# Shaping a minibinder against Campylobacter ZapA

The target was the Campylobacter cell division protein ZapA: MTEIVLSITAKANKDYTVKLDDSFAEAFERDLERLLDGKKQFEVKDLLHAFMQKCHEYYEQETRINSLLGNIGSIAQSLDGKYKE

The starting design was a 92-residue minibinder: SRRELLNQAIQIADNMISFLKSAIKEYEEDGDADEEELKFLKNQLEIVKVLRQILENLRDEDGEDDEEEIEILEIMLIFMQMFYQSLKRRFS

Predicted complex (target, then binder):
Amino acid sequence: MTEIVLSITAKANKDYTVKLDDSFAEAFERDLERLLDGKKQFEVKDLLHAFMQKCHEYYEQETRINSLLGNIGSIAQSLDGKYKE
Amino acid sequence: SRRELLNQAIQIADNMISFLKSAIKEYEEDGDADEEELKFLKNQLEIVKVLRQILENLRDEDGEDDEEEIEILEIMLIFMQMFYQSLKRRFS
Repeated sequence: MTEIVLSITAKANKDYTVKLDDSFAEAFERDLERLLDGKKQFEVKDLLHAFMQKCHEYYEQETRINSLLGNIGSIAQSLDGKYKE
Repeated sequence: SRRELLNQAIQIADNMISFLKSAIKEYEEDGDADEEELKFLKNQLEIVKVLRQILENLRDEDGEDDEEEIEILEIMLIFMQMFYQSLKRRFS
């Protein structure tokens, strides 16, 4: 088991420890580092965005998450710009 | 509202935690249980527990309504609900 510490800043900075099996933890850490641009502390909003992106990437092939994330992907893209048809 | 969305998300998280704990117990009691499915369930339980903690802390924070945060929470609720239904279908 691998312990992953998420350092999240809201009003106060708090650390959250997640214990994952080694193979999943490796992929989880790699994607988090990429999605958070290497930040060691991040806001809850950043984590929610990274979490949604990781769910999209992790479950795309296994769970038909594609159709769900397709809708969410359109909305997530609009977070950078509000224009979507 | 923001608080209503967070309450709903916490409720879904609680439902998932309860379901995952029950499913793990059944798998551990089954001599033929698939080890990879048991690892999957345990990983998901840990993630949902942490998510619940984050949601609680977010709910305890007072602040201005943020339209962007509301949209993110709405998307997250949809995701959590679909994931919960998928867990129930797979492990019920």

All structures and binding effects described here were predicted by computation, and none was measured.

## Helix 2, the following loop and the start of helix 3

The first mutant, with binder swaps Glu46→Pro and Glu61→Pro, scored below the starting design, which remained the template (the best design so far). In the loop, Glu61 had hydrogen-bonded to the backbone of target Lys11, while Glu46 only grazed target Lys19. No reliable bound structure emerged, perhaps because proline, lacking a backbone NH, disrupted helix 2 at position 46.

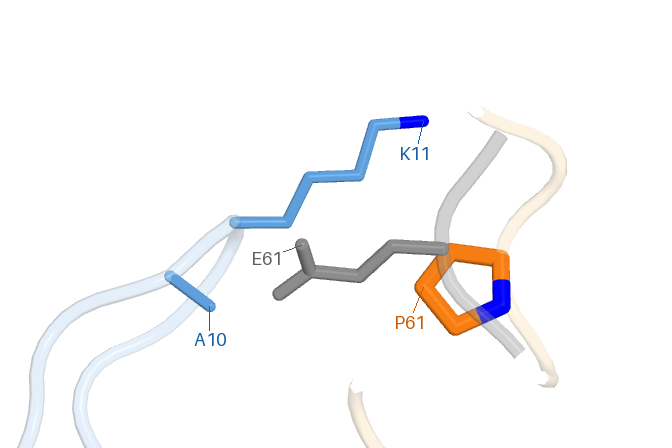
Glu61→Pro beside target Ala10 and Lys11, with the old side chain gray, the new one orange and target residues blue. Each close-up shows one of several predicted models, with close polar atoms joined by dashes; the text counts only contacts that most of the models share.

Val50→Met, Leu58→Met and Glu61→Pro together were expected to reduce affinity. On helix 2, Val50 had rested against target Val18, and Leu58 against target Val44. The longer methionines may have fitted these hydrophobic spots poorly, but the mutant's placement was uncertain, and the proline was also suspect.

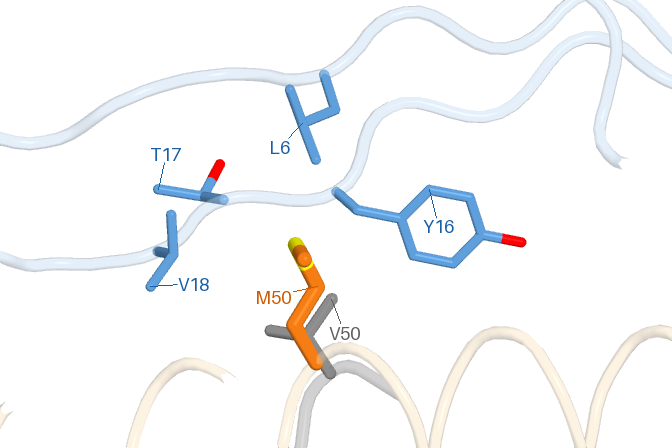
Val50→Met near target Leu6, Tyr16, Thr17 and Val18.

Glu46→Ala with Ile72→Thr scored level with the template and was not kept. On helix 3, Ile72 had touched target Lys45, Leu48 and His49; the smaller threonine retained only Leu48. A new backbone hydrogen bond between binder Asp62 and target Lys11 may have offset the loss.

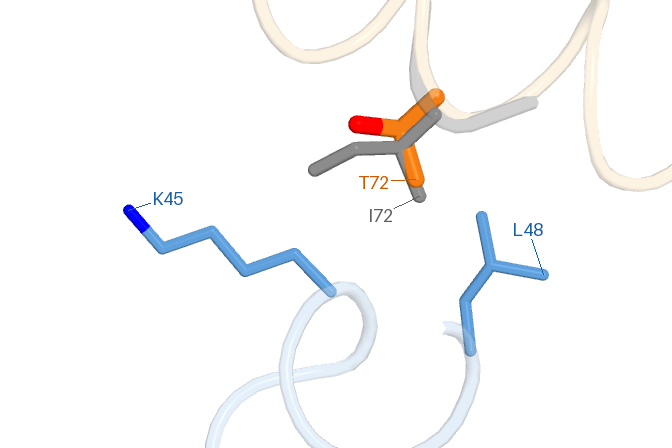
Ile72→Thr beside target Lys45 and Leu48.

Ile54→Trp and Glu68→Pro came out behind in the prediction. Ile54 had nestled against target Ile8 and Tyr16, and Glu68 had formed a salt bridge with target Lys45. Without a dependable complex to inspect, crowding by tryptophan and distortion of helix 3 by proline both remained plausible.

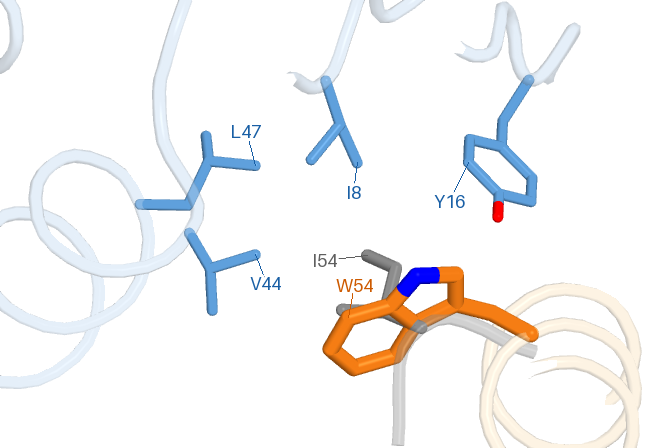
Ile54→Trp among target Ile8, Tyr16, Val44 and Leu47.

Glu36→Tyr, Phe40→Ala and Glu61→Asn came out ahead in the prediction and gave the new template. Neither Tyr36 nor Ala40 touched the target steadily, while Asn61 preserved the hydrogen bond to the backbone of target Lys11. Binder Leu58 reached target Ala12, and binder Glu69 gained a salt bridge to target Lys11. These additions may have outweighed the approach of positively charged binder Arg2 to that lysine.

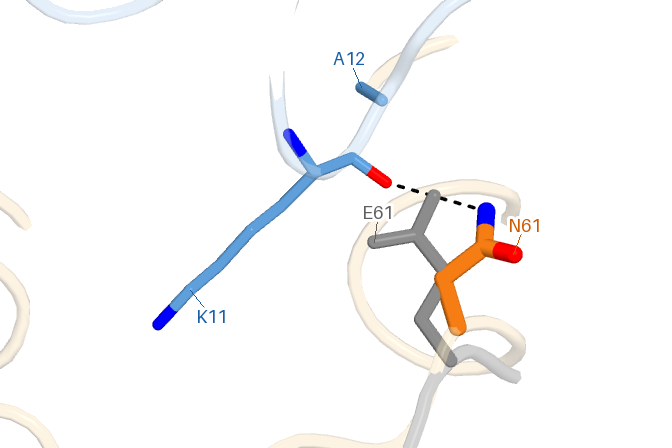
Glu61→Asn beside target Lys11 and Ala12.

The pair Glu46→Ser and Leu58→Tyr was expected to hurt. Leu58 had lain against target Lys11, Ala12 and Val44, where a hydroxyl-bearing ring may have been too bulky. Serine, a weak helix former, could also have contributed; the mutant could not be placed reliably.

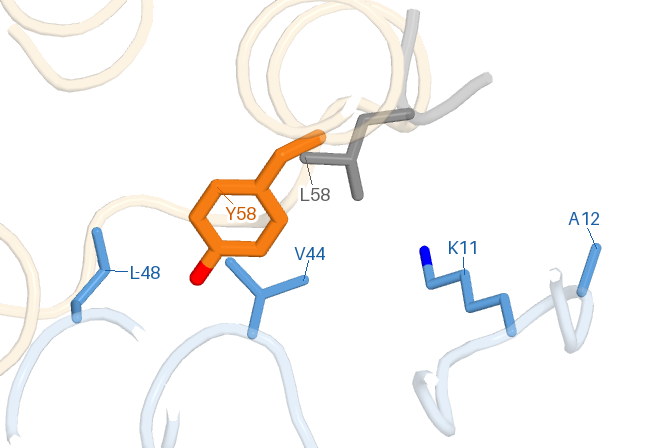
Leu58→Tyr among target Lys11, Ala12, Val44 and Leu48.

## The hydrophobic centre and its polar rim

Arg2→Lys, Glu46→Arg and Phe79→Leu scored far below the template. Phe79 on helix 3 had packed against target Phe51 and Met52, a surface that leucine might cover less fully. Arg46 could also have brought positive charge near target Lys19, though no trustworthy structure supported either explanation.

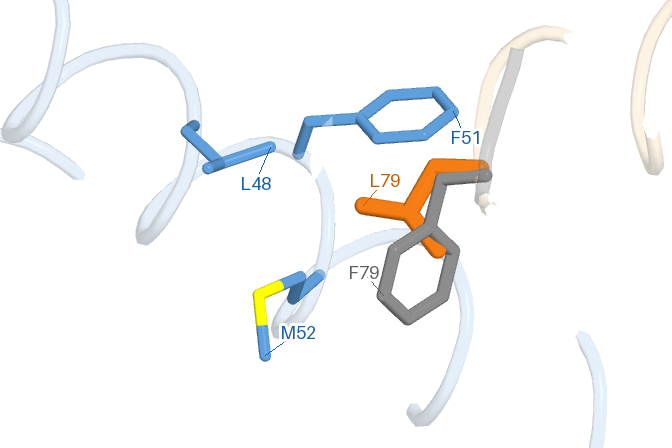
Phe79→Leu near target Leu48, Phe51 and Met52.

A large reduction in affinity was expected from Asp66→His, Glu68→Phe and Arg90→Tyr. Asp66 and Arg90 had only brushed the target, whereas Glu68 had paired with target Lys45. Phenylalanine cannot form that salt bridge, but with the binding mode unresolved, the cause remained open.

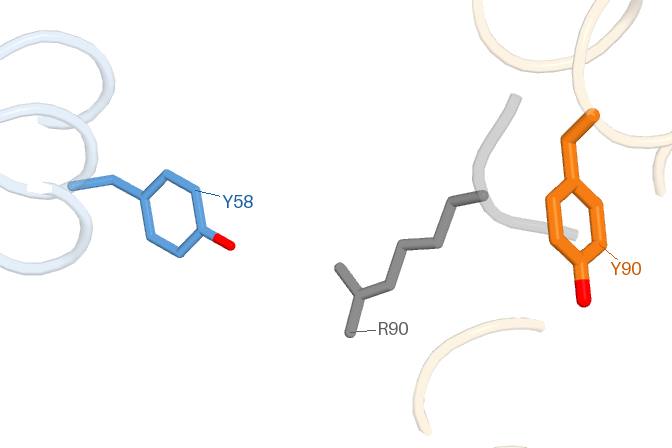
Arg90→Tyr beside target Tyr58.

Asn57→Asp, Asn61→Glu and Ile72→Leu left the prediction essentially unchanged, so the template stayed. Asp57 kept the hydrogen bond to target Tyr16 and added a salt bridge with target Lys14. Meanwhile, binder Glu69 lost its bridge to target Lys11 and position 72 lost contact with target Leu48, so gains and losses may have cancelled.

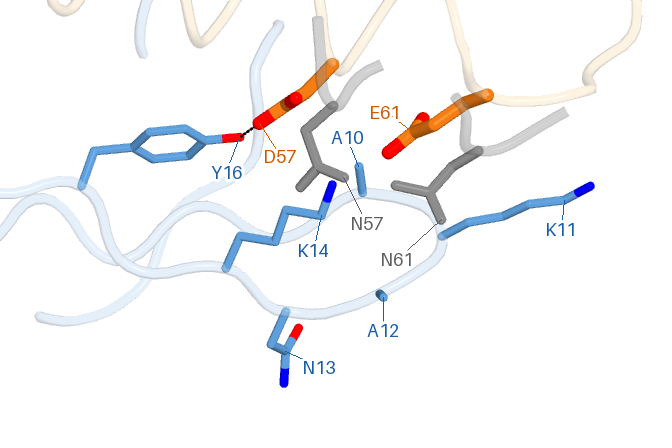
Asn57→Asp and Asn61→Glu near target Lys11, Lys14 and Tyr16.

Glu46→Arg with Ile54→Phe came out far behind in the prediction. Ile54 had leaned on target Tyr16, and the mutant found no convincing position. Alongside the tryptophan result, this suggested limited room at position 54, although Arg46 had also appeared in an earlier steep decline.

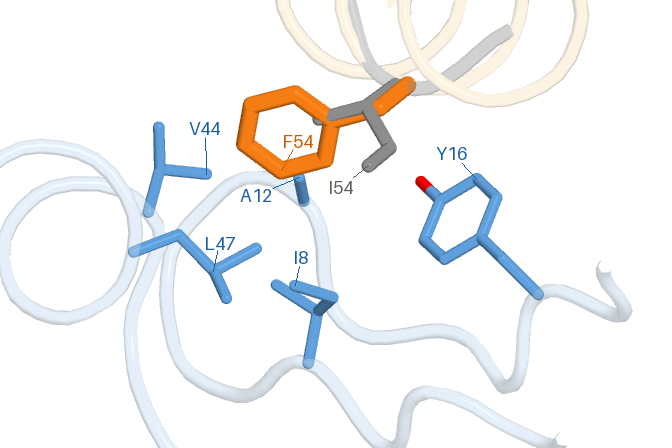
Ile54→Phe among target Ile8, Tyr16, Val44 and Leu47.

Met76→Phe and Phe79→Tyr were expected to enhance affinity, and both entered the template. Met76 had touched target Leu48; Phe76 also reached target Phe51 and Met52. Tyr79 gave up target Phe51, kept Met52 and added Cys55 and His56. The two rings, one turn apart on helix 3, probably covered this largely hydrophobic stretch of target helix more completely. Binder Tyr36, Lys39 and Ala40 also settled against target Phe24.

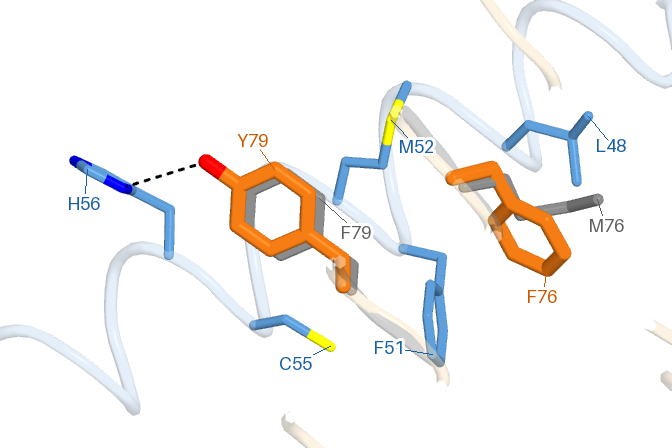
Met76→Phe and Phe79→Tyr along target Leu48, Phe51, Met52, Cys55 and His56.

## Around target Phe24 and Phe51

The mutant carrying Tyr36→Phe and Asn43→Tyr scored far below this template. Asn43 on helix 2 had sat against target Leu20 and Phe24. Tyr43 hydrogen-bonded to target Asp31 and the backbone of target Ala27 and Phe28, but the binder shifted: its residues 36 and 40 left target Phe24, and its Glu46 left target Lys19. The new bonds apparently did not repay that displacement.

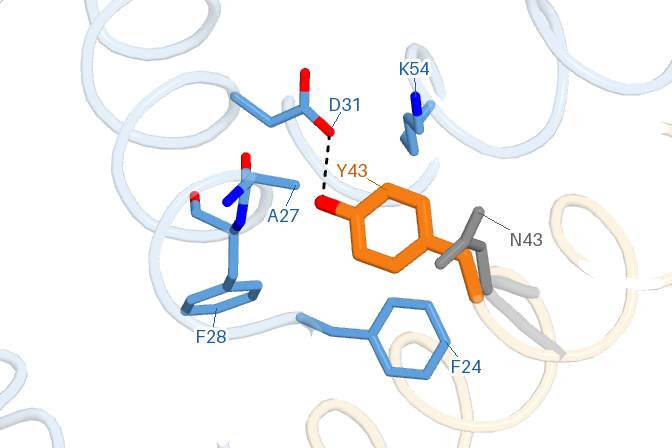
Asn43→Tyr among target Phe24, Ala27, Phe28, Asp31 and Lys54.

Lys39→Phe, Leu58→Ile and Phe83→Glu were expected to hurt greatly. All three original residues had made contacts: Lys39 with target Phe24, Leu58 with target Lys11 and Val44, and Phe83 with target Phe51 and Cys55. No clear complex was obtained, but burying glutamate's charge against a nonpolar patch would probably be costly.

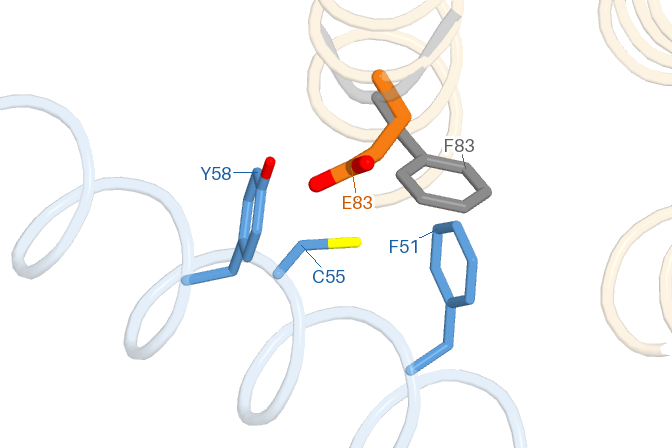
Phe83→Glu near target Phe51, Cys55 and Tyr58.

Ile75→Arg with Met80→Ala scored above the template and replaced it. Arg75 lay against target Met52 as isoleucine had, while Ala80 retained only a trace of methionine's contact with target Phe51. Hydrogen bonds were lost elsewhere, so the contacts did not explain the gain.

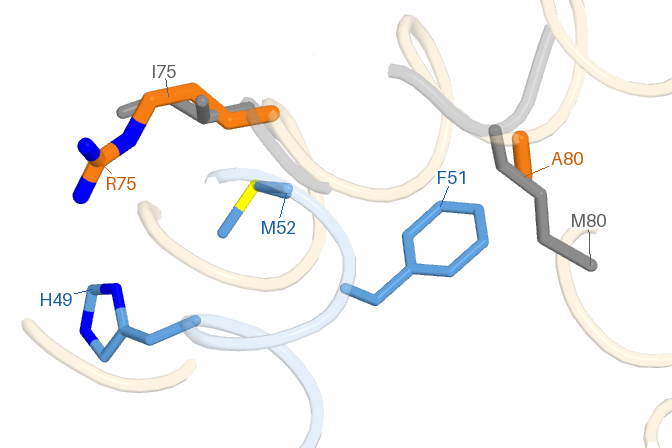
Ile75→Arg and Met80→Ala beside target His49, Phe51 and Met52.

## From target Tyr16 across to Met52

Ile54→Tyr and Leu58→Val came out far behind in the prediction. Both original side chains had pressed on target Val44, with Ile54 also meeting target Tyr16. Enlarging one while shortening its neighbour may have spoiled their shared fit, though the mutant's structure was too uncertain to tell.

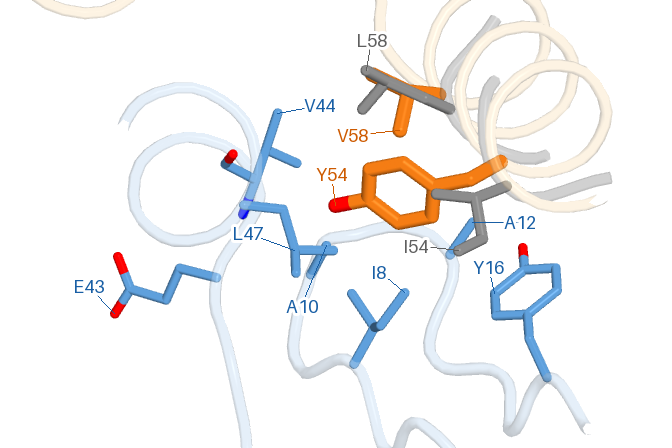
Ile54→Tyr and Leu58→Val near target Ile8, Ala12, Tyr16 and Val44.

Tyr36→Val, Gln53→Asn and Arg75→Lys were expected neither to help nor to hurt, and were not carried forward. The shorter Val36 and Asn53 only skimmed target Phe24 and Tyr16, respectively, while Lys75 maintained contact with target Met52. These positions seemed fairly tolerant.

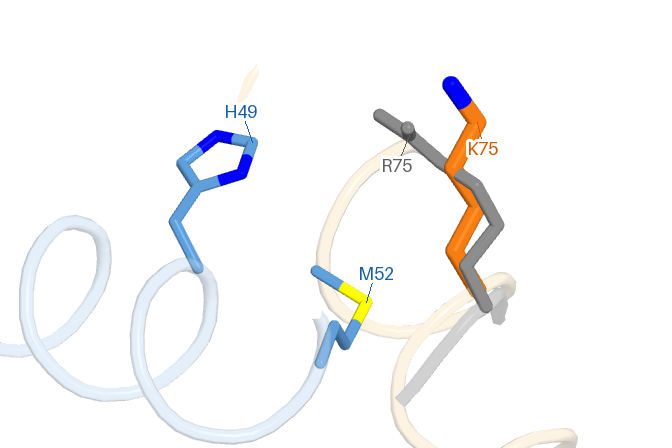
Arg75→Lys beside target His49 and Met52.

With Ile12→Val, Ala40→Phe and Ile72→Leu, the binder scored above the template, and all three swaps were kept. Val12 on helix 1 made no steady target contact. The restored Phe40 offered target Phe24 a ring in place of a methyl group, and Leu72 added target Met52 to isoleucine's contacts. Better packing may have outweighed the lost salt bridge between binder Glu68 and target Lys45, but no swap was isolated, and Leu72 had earlier appeared in a neutral mutant.

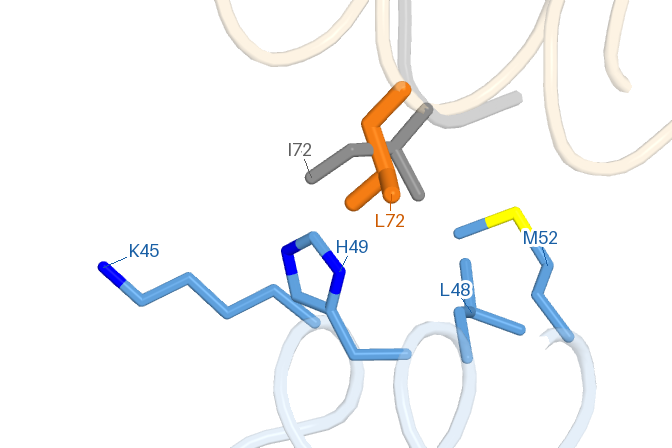
Ile72→Leu among target Lys45, Leu48, His49 and Met52.

Asn61→Glu with Leu77→Ile scored about the same as the template, which was retained. Asn61 had only grazed target Ala12, glutamate made similarly faint contact with that target loop, and position 77 had no steady partner either way. Little of the interface appeared to depend on them.

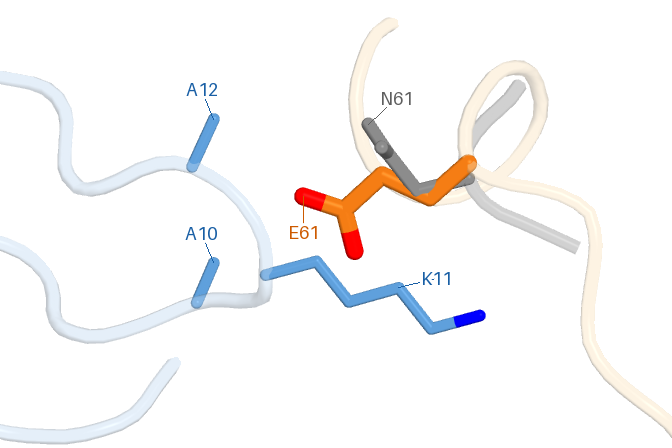
Asn61→Glu near target Ala10, Lys11 and Ala12.

## The interface as a whole

The best design, produced by the Ile12→Val, Ala40→Phe and Ile72→Leu swaps, came out far ahead of the start in the prediction. It also inherited Tyr36, Asn61, Arg75, Phe76, Tyr79 and Ala80.

Its sequence was: SRRELLNQAIQVADNMISFLKSAIKEYEEDGDADEYELKFLKNQLEIVKVLRQILENLRDNDGEDDEEEIELLERFLIYAQMFYQSLKRRFS

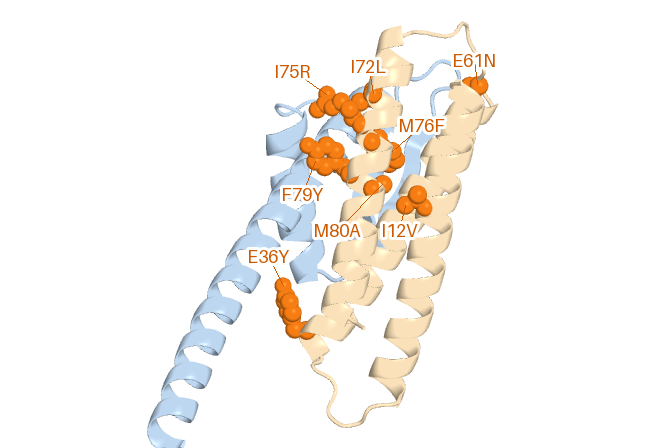
The final complex, with the target pale blue, the binder pale orange and side chains that differ from the start as orange spheres.

The predictions favored a largely hydrophobic face built from two helices. On helix 3, aliphatic Leu72 and aromatic Phe76, Tyr79 and Phe83 followed the target helix from Lys45 to Tyr58, with a small residue sufficient at position 80. Polar side chains finished the edge, where binder Ser86 and Arg89 engaged target Glu62.

On helix 2, the favored arrangement placed Tyr36, Lys39, Phe40 and a compact, polar Asn43 around target Phe24. Aliphatic Ile47 met target Leu20 and Phe28, while binder Val50 and Ile54 packed against target Tyr16 and binder Asn57 hydrogen-bonded to it. Binder positions 36, 53, 61 and 75 allowed some variety.

The predictions disfavored mutants with helical prolines, aromatic rings at binder positions 43 or 54, replacements for Leu58, arginine at 46, or loss of the rings at 79 or 83. Because these swaps always came with others, each was a reason for caution rather than an established cause.